The starting design was a nanobody set against an archaeal rhodanese domain-containing protein, leaning mainly on its CDR3 loop. Every structure and binding effect described here was computed, and none was measured.

Target: MIKHWRATLKLLSSLGKSEEFEWSEITVDELFERVNSDQPPLLIDVRSPKEFNEGYGHLPNARSIPVLKIESHLEDLESFKEKEIVTMCPGGGLSLVAVDILEKAGFKDVKSLKGGTDLWHQSGYPTTIPNMDEGE

Starting nanobody: DVQLVESGGGVVQPGGSLRLSCVASGYTVSRLNVGWYRQAPGKEREKVAHILTDGSAYYADSAKGRFTISRDESKNTVYLQMNSLRPEDTAAYYCRAHRANSYPVYWGQGTLVTVSS

This is the structural model for those sequences.
Amino acid sequence: MIKHWRATLKLLSSLGKSEEFEWSEITVDELFERVNSDQPPLLIDVRSPKEFNEGYGHLPNARSIPVLKIESHLEDLESFKEKEIVTMCPGGGLSLVAVDILEKAGFKDVKSLKGGTDLWHQSGYPTTIPNMDEGE
Amino acid sequence: DVQLVESGGGVVQPGGSLRLSCVASGYTVSRLNVGWYRQAPGKEREKVAHILTDGSAYYADSAKGRFTISRDESKNTVYLQMNSLRPEDTAAYYCRAHRANSYPVYWGQGTLVTVSS
């Protein structure tokens, strides 16, 4: 069995369905339920700091950790190895790379936001803009 | 906290119209993302429409062309105008809101809509 965290990508595997693929991603509706739960996930936005701080902004309480800097932040993330983590980018592609990096570093429950921050915003879910006091 | 009270439900004949109201209190409706949801007996709750703080409106396929969501800031109210009603529109209708930049969600108690043939 191969990595199957991409929808409809393939043609290469003739698997009718793969549950691993569905479990590596979380939908915007599912994430909205999770952020409103008693134990909300850690949110990691892997976009550039510019994207994080401009436009529609970012998911409230998300951390800005660009994909290329995830490995240098692993010590800061150590306490979340057993916790639910959701990675995100504008369309949901690059954040799957972040899932792979974190899983290889021992993180046990990491998913990518399907459709990314763009779909989240279009779906009417909350975003926040940087002139609130957010750390960088 | 934000509180939501729905009204305007009732019994109508097929082809009829109703306007549902969702009155918000505790926060200005102009800073809320507000949606209408419905749940028919034995079915899952489904989104019908939502309106963003900038006034952009979005509709489920089942509602397009028949329903209109709108906001009246002077009354702190969001409306769902339902036209050309069908028996399958029979459901409990709920207003849901959250502040545009925060996660806590608020639900109303619901208002019943019955479309009887």
């Amino acid at each position: 069995m191969i990595k199957h965290w991409r929808a409809t990508l393939k043609l290469l595997s003739s698997l009718g369905k793969s549950e691993e693929f569905e479990w590596s991603e979380i939908t915007v509706d599912e994430l909205f339920e999770r952020v409103n739960s008693d134990q909300p996930p850690l949110l990691i936005d892997v976009r550039s700091p510019k994207e994080f701080n401009e436009g529609y902004g970012h998911l409230p309480n998300a951390r800005s950790i660009p994909v290329l800097k995830i490995e240098s932040h692993l010590e800061d993330l150590e306490s979340f190895k057993e916790k639910e983590i959701v990675t995100m980018c504008p369309g949901g592609g690059l954040s799957l790379v972040a899932v792979d990096i974190l899983e290889k570093a021992g993180f046990k429950d990491v998913k990518s936001l399907k459709g990314g921050t763009d779909l989240w915003h279009q779906s009417g879910y909350p975003t926040t803009i940087p002139n609130m006091d957010e750390g960088e | 906290d934000v509180q939501l009270v729905e009204s305007g439900g009732g019994v109508v004949q097929p082809g009829g119209s109703l306007r549902l109201s969702c009155v918000a209190s505790g926060y200005t409706v102009s800073r809320l993302n507000v949606g209408w949801y419905r749940q028919a007996p034995g079915k899952e709750r489904e989104k019908v429409a939502h309106i963003l703080t900038d006034g952009s409106a979005y509709y489920a396929d089942s509602a397009k062309g028949r329903f209109t969501i709108s906001r009246d800031e002077s009354k702190n109210t969001v409306y769902l105008q339902m036209n050309s009603l069908r028996p399958e529109d029979t459901a409990a209708y709920y207003c849901r809101a959250h502040r545009a930049n925060s996660y806590p969600v608020y639900w109303g108690q619901g208002t019943l809509v019955t479309v009887s043939s």

Residues are numbered sequentially along each chain, not by an antibody scheme. In CDR3, the binder's Y103 nestled among the target's V35, P60, W120 and P126, while H98 lay against the target's F32, Y125 and P126. A100 paired backbone to backbone with the target's T127, and N101 rested on its T128. The target's G124 met the binder's L52 and made backbone hydrogen bonds with N33 and H98; framework K47 bonded to the backbone of the target's S123.

This design was the first reference, and a mutant replaced the reference only by outranking it.

## Y103F

The model said Y103F, in CDR3, weakened the interface. Tyrosine had hydrogen-bonded to the backbone of the target's P60 and, through its own backbone, to the target's N36. Phenylalanine keeps the ring but lacks the hydroxyl, and the mutant could not be placed reliably, suggesting that the bond to P60 mattered.

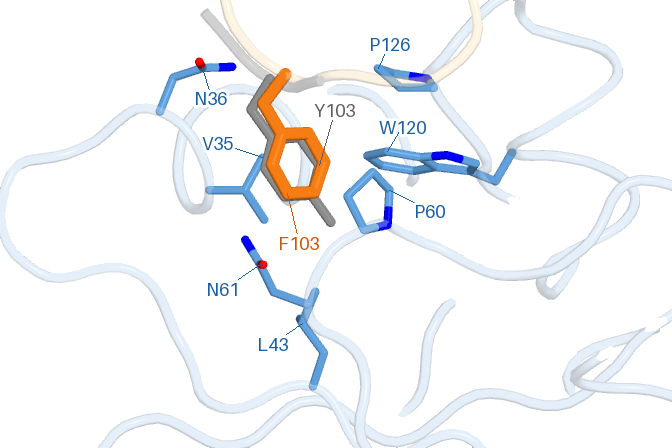
Y103F near the target's V35, N36, P60, W120 and P126, with the old side chain gray, the new one orange and target residues blue. Here and below, any dashes link polar atoms that lie close in one sampled model; only those that persist from model to model count as bonds in the text.

## S102G

S102G, in CDR3, was expected to weaken the complex. Serine had only grazed the target's P60 and P126, yet with glycine no dependable binding mode emerged. Such faint contacts explain little; glycine may have made the loop too flexible.

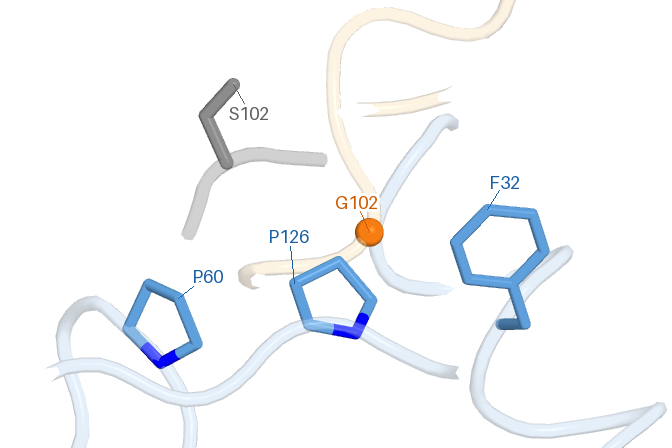
S102G laid onto the earlier pose, beside the target's F32, P60 and P126.

## H98K

Here's what H98K did: it lowered predicted affinity. This CDR3 histidine had combined ring contacts to the target's F32, Y125 and P126 with a hydrogen bond to the G124 backbone. The mutant's placement was uncertain, perhaps because a long, charged lysine suited those largely nonpolar neighbours poorly.

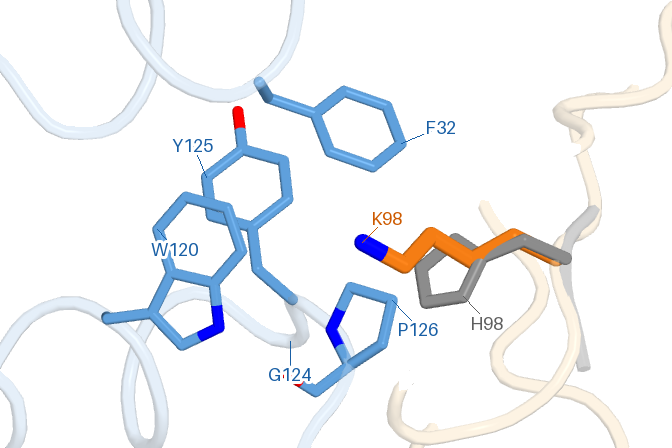
H98K laid onto the earlier pose, near the target's F32, G124, Y125 and P126.

## Y103N

According to the model, Y103N weakened the interface, and no convincing pose remained. Asparagine can hydrogen-bond, but it probably lacked the reach to find the target's P60 backbone and the bulk to cover V35, W120 and P126.

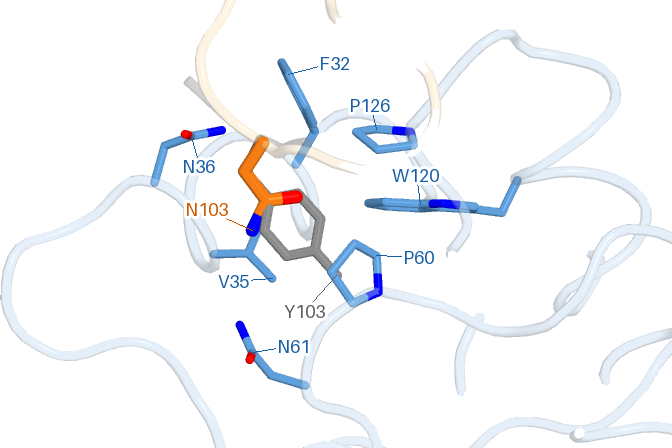
Y103N among the target's V35, N36, P60, W120 and P126.

## V105Y

V105Y, in CDR3, was expected to strengthen the complex greatly. Valine had only brushed the target's F32 and N36, whereas tyrosine settled against both. The larger ring probably covered helix surface that valine could hardly reach. This mutant became the reference.

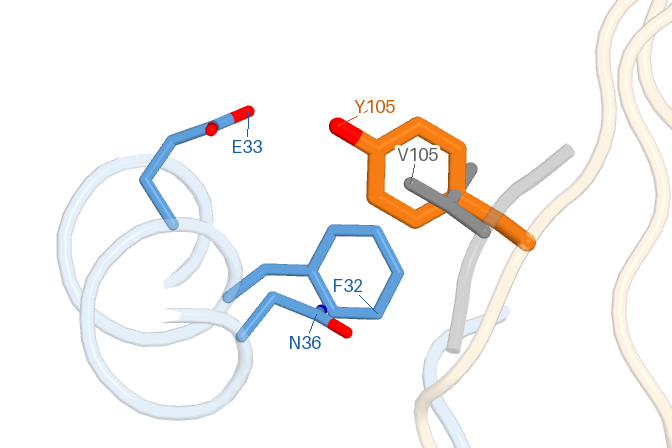
V105Y beside the target's F32, E33 and N36.

## Y105R

Y105R lowered the binder's predicted affinity. Arginine kept contact with the target's F32 and N36 and added a salt bridge to E33. An extra interaction need not be a net gain: this one apparently failed to repay the loss of tyrosine's broad, rigid ring.

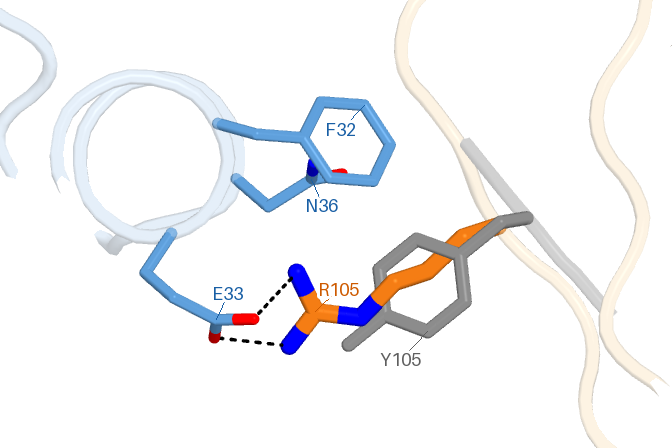
Y105R near the target's F32, E33 and N36.

## Y105H

The model said Y105H weakened the interface. Histidine still met the target's F32 but lost N36. Elsewhere, the binder's R96 left F32, while its H50 gained contact with the target's G124. The smaller ring seemed unable to span the patch, and Y105 stayed.

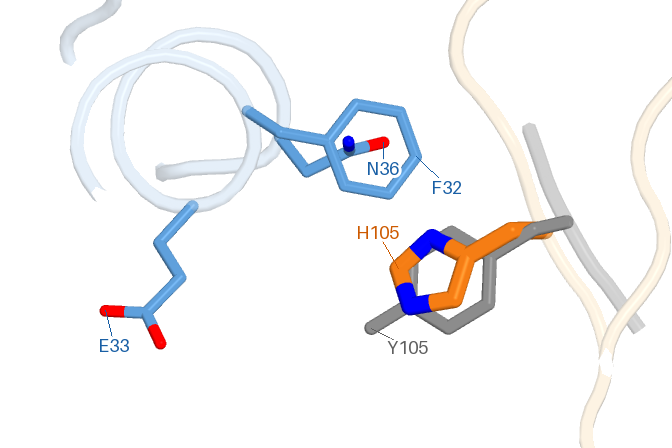
Y105H alongside the target's F32, E33 and N36.

## L52I

L52I, in CDR2, was expected to strengthen the complex. Leucine had pressed against the target's G124; isoleucine only skimmed H121 and G124, while the binder's Y103 gained contact with the target's F32. The local contacts did not explain the gain, which may have come from a small shift in seating. The new reference carried I52 and Y105.

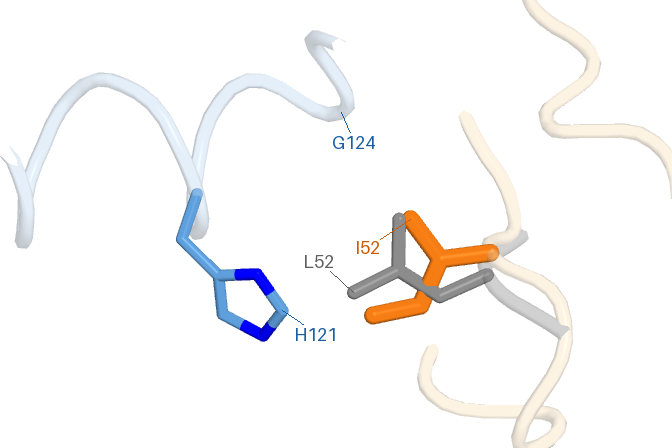
L52I beside the target's H121 and G124.

## P104L

Here's what P104L did: it sharply lowered predicted affinity. This CDR3 proline had scarcely touched the target's N36, and leucine made no lasting contact. Neighbouring Y103 also lost its backbone hydrogen bond to N36, hinting that proline served to shape the loop.

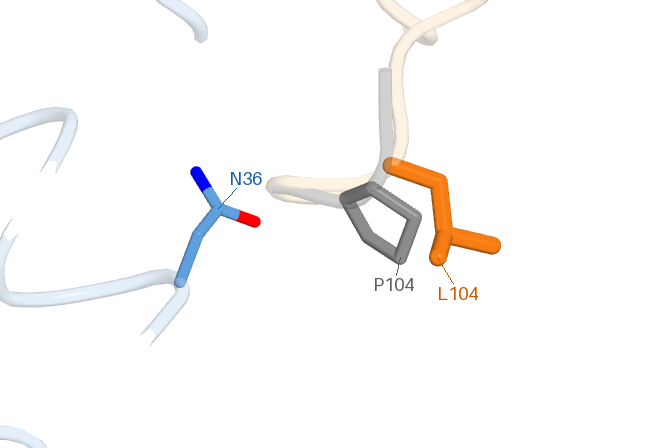
P104L near the target's N36.

## N101P

In the model, N101P weakened the interface severely. This CDR3 asparagine had rested against the target's T128 and D133, but the mutant found no trustworthy pose. Proline restricts the backbone and removes its amide hydrogen, which may have disturbed the adjacent pairing of the binder's A100 with the target's T127.

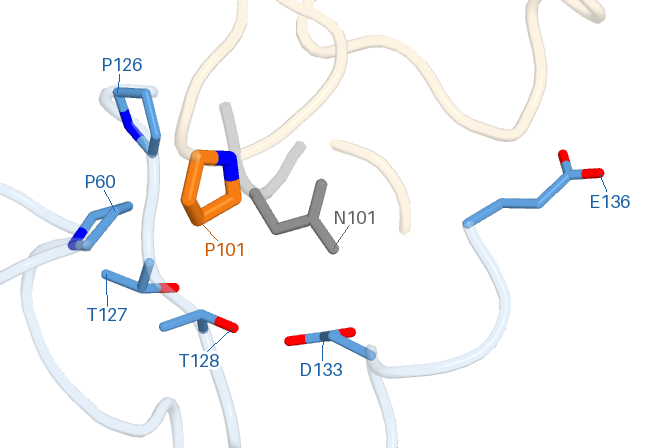
N101P laid onto the earlier pose, near the target's T127, T128, D133 and E136.

## P104I

P104I was expected to weaken the complex greatly. Like leucine, isoleucine gave up proline's faint touch on the target's N36, though this time no other contact was lost. The contacts could not account for so large a drop; lost loop rigidity was again a plausible cause.

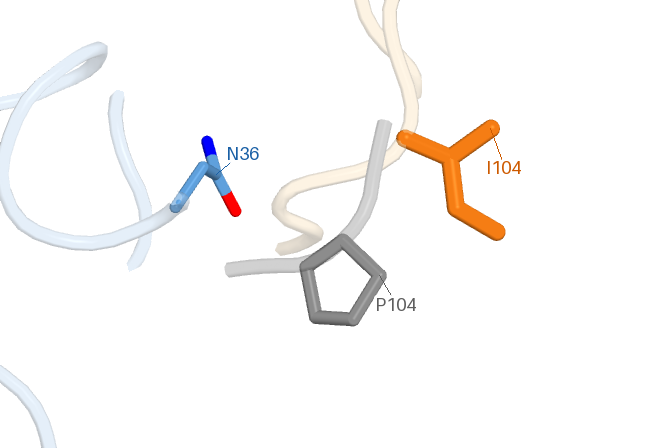
P104I beside the target's N36.

## Y103S

Y103S cut predicted affinity steeply and left the binder without a credible placement. Serine offers a hydroxyl but no ring to meet the target's F32, V35, P60, W120 and P126. Together with phenylalanine and asparagine, it suggested that this site needed both aromatic bulk and a polar tip.

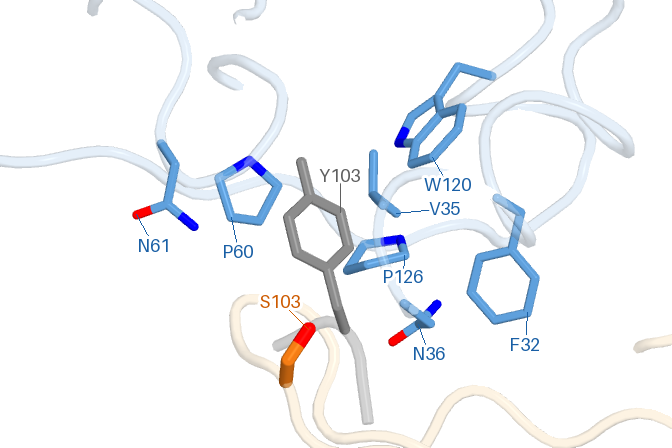
Y103S among the target's F32, V35, N36, P60, W120 and P126.

## T53V

The model said T53V, in CDR2, strengthened the interface. Neither threonine nor valine contacted the target consistently, but the binder's R99 gained a salt bridge with the target's E136. Replacing a hydroxyl with a methyl presumably acted indirectly, by a route the contacts did not reveal. V53 joined I52 and Y105 in the reference.

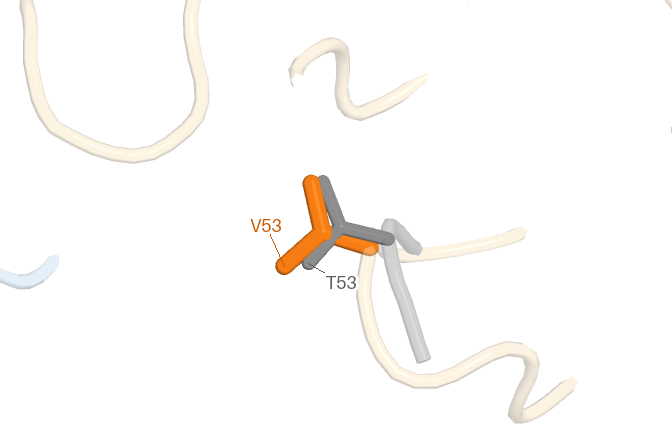
T53V, with no target residue close enough to be drawn.

## I52Y

I52Y was expected to weaken the complex substantially. In the current reference, isoleucine sat against the target's H121; with tyrosine, the model could not settle on a pose. The ring was probably too bulky for a spot that had accommodated leucine and isoleucine.

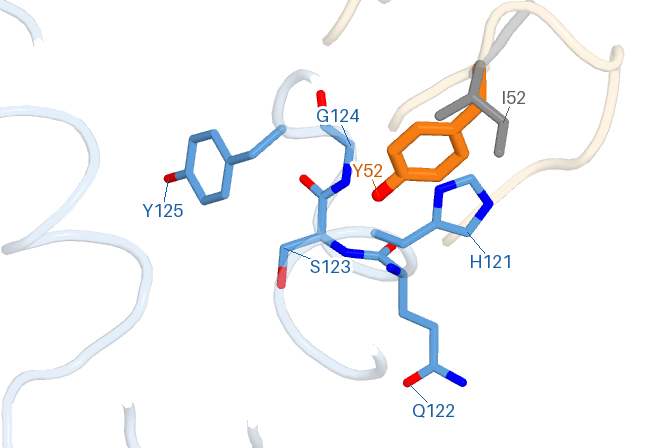
I52Y laid onto the earlier pose, beside the target's H121 through Y125.

## H98P

Here's what H98P did: it lowered predicted affinity markedly. Proline only grazed the target's G124, losing histidine's backbone hydrogen bond there and its contacts with Y125 and P126. The binder's H50 also lost its bond to G124, Y58 left the target's Q122, and R99 lost its salt bridge to E136. Such widespread losses suggested that H98 helped seat CDR2 as well as CDR3.

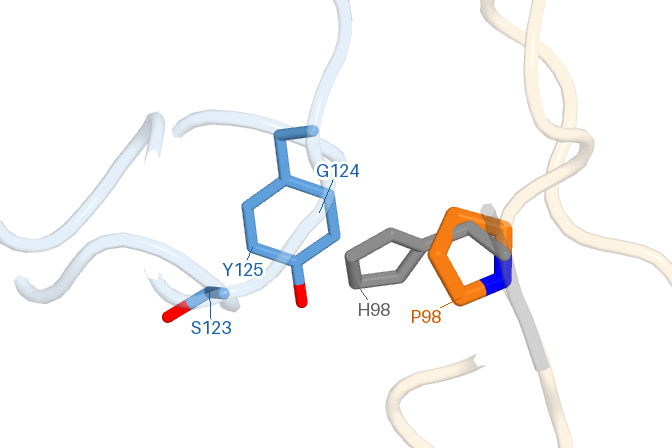
H98P near the target's S123, G124 and Y125, with the old binder laid onto the new pose.

## H98F

The model said H98F weakened the interface greatly. Phenylalanine lay against the target's F32, G124, Y125 and P126, but its ring could not hydrogen-bond to the G124 backbone. The binder also lost R99's salt bridge to E136 and Y103's backbone bond to N36. With lysine and proline also faring poorly, the position seemed to need both a flat ring and a hydrogen-bonding nitrogen.

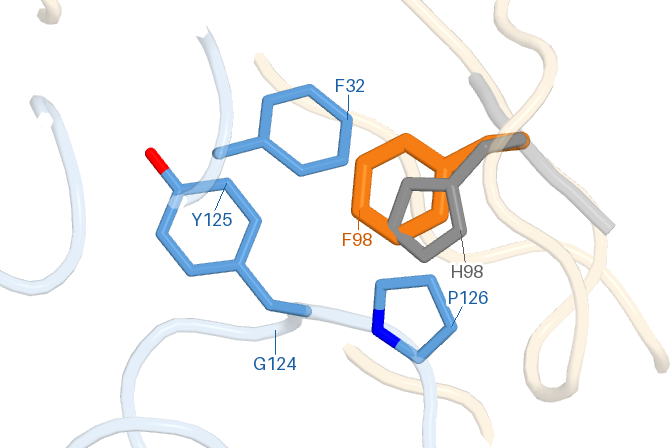
H98F against the target's F32, G124, Y125 and P126.

## P104E

P104E was expected to weaken the complex greatly. Glutamate made no stable target contact where proline had brushed N36. The binder's R31 gained a salt bridge to the target's E136, and N101 a hydrogen bond to T128. However, R96 left the target's F32, H98 lost its bond to G124, and Y103 lost its bond to N36. Charged and nonpolar replacements alike had done badly, again pointing to proline's backbone constraint.

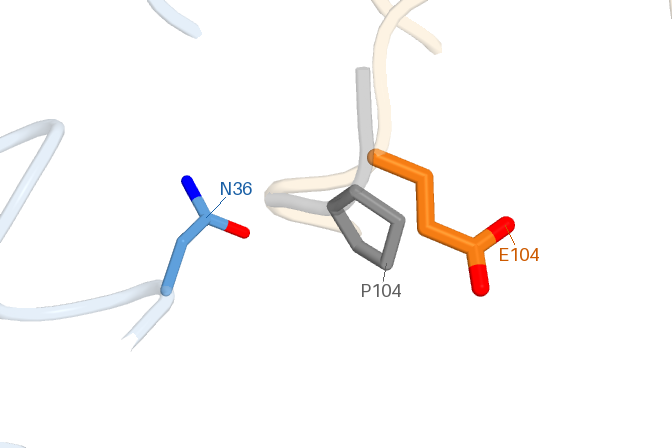
P104E near the target's N36.

## What the predictions favor

The best design combined V105Y, L52I and T53V. It was predicted to bind far better than the start, although its modelled interface was only moderately confident.

Final nanobody: DVQLVESGGGVVQPGGSLRLSCVASGYTVSRLNVGWYRQAPGKEREKVAHIIVDGSAYYADSAKGRFTISRDESKNTVYLQMNSLRPEDTAAYYCRAHRANSYPYYWGQGTLVTVSS

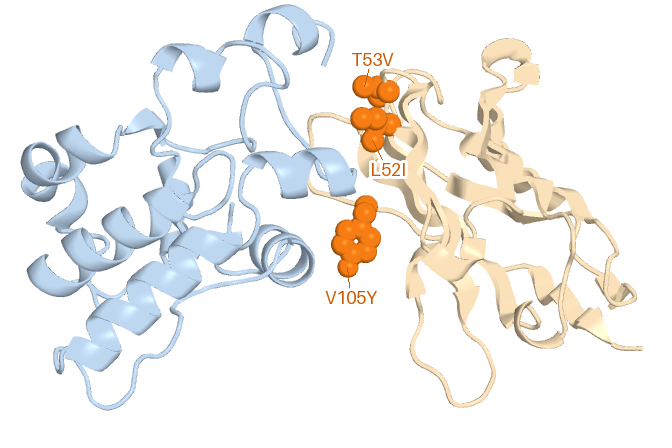
The final complex, with the target pale blue, the binder pale orange and the side chains that differ from the start as orange spheres.

The predictions favor a binder that combines ring packing with hydrogen bonds to the target's exposed backbone. CDR3 carried much of this interface. Position 103 preferred tyrosine, covering the target's V35, P60, W120 and P126 while bonding to the P60 backbone. Position 98 preferred histidine, lying against Y125 and P126 while bonding to G124. At 105, a large aromatic spanning the target's F32 and N36 gave the standout gain.

Around these, the model favored P104, S102 and N101, probably in part for loop shape, and compact, branched nonpolar residues at 52 and 53. The binder's N33, K47 and H50 bonded to the backbone of the target's Q122 to G124 stretch, A100 paired with T127, and R99 met E136, though none of those binder positions was varied.

The predictions argue against stripping either the ring or its polar group from 98 or 103, replacing P104, putting proline at 98 or 101 or glycine at 102, crowding 52 with tyrosine, and trading Y105 for a smaller side chain or a salt bridge.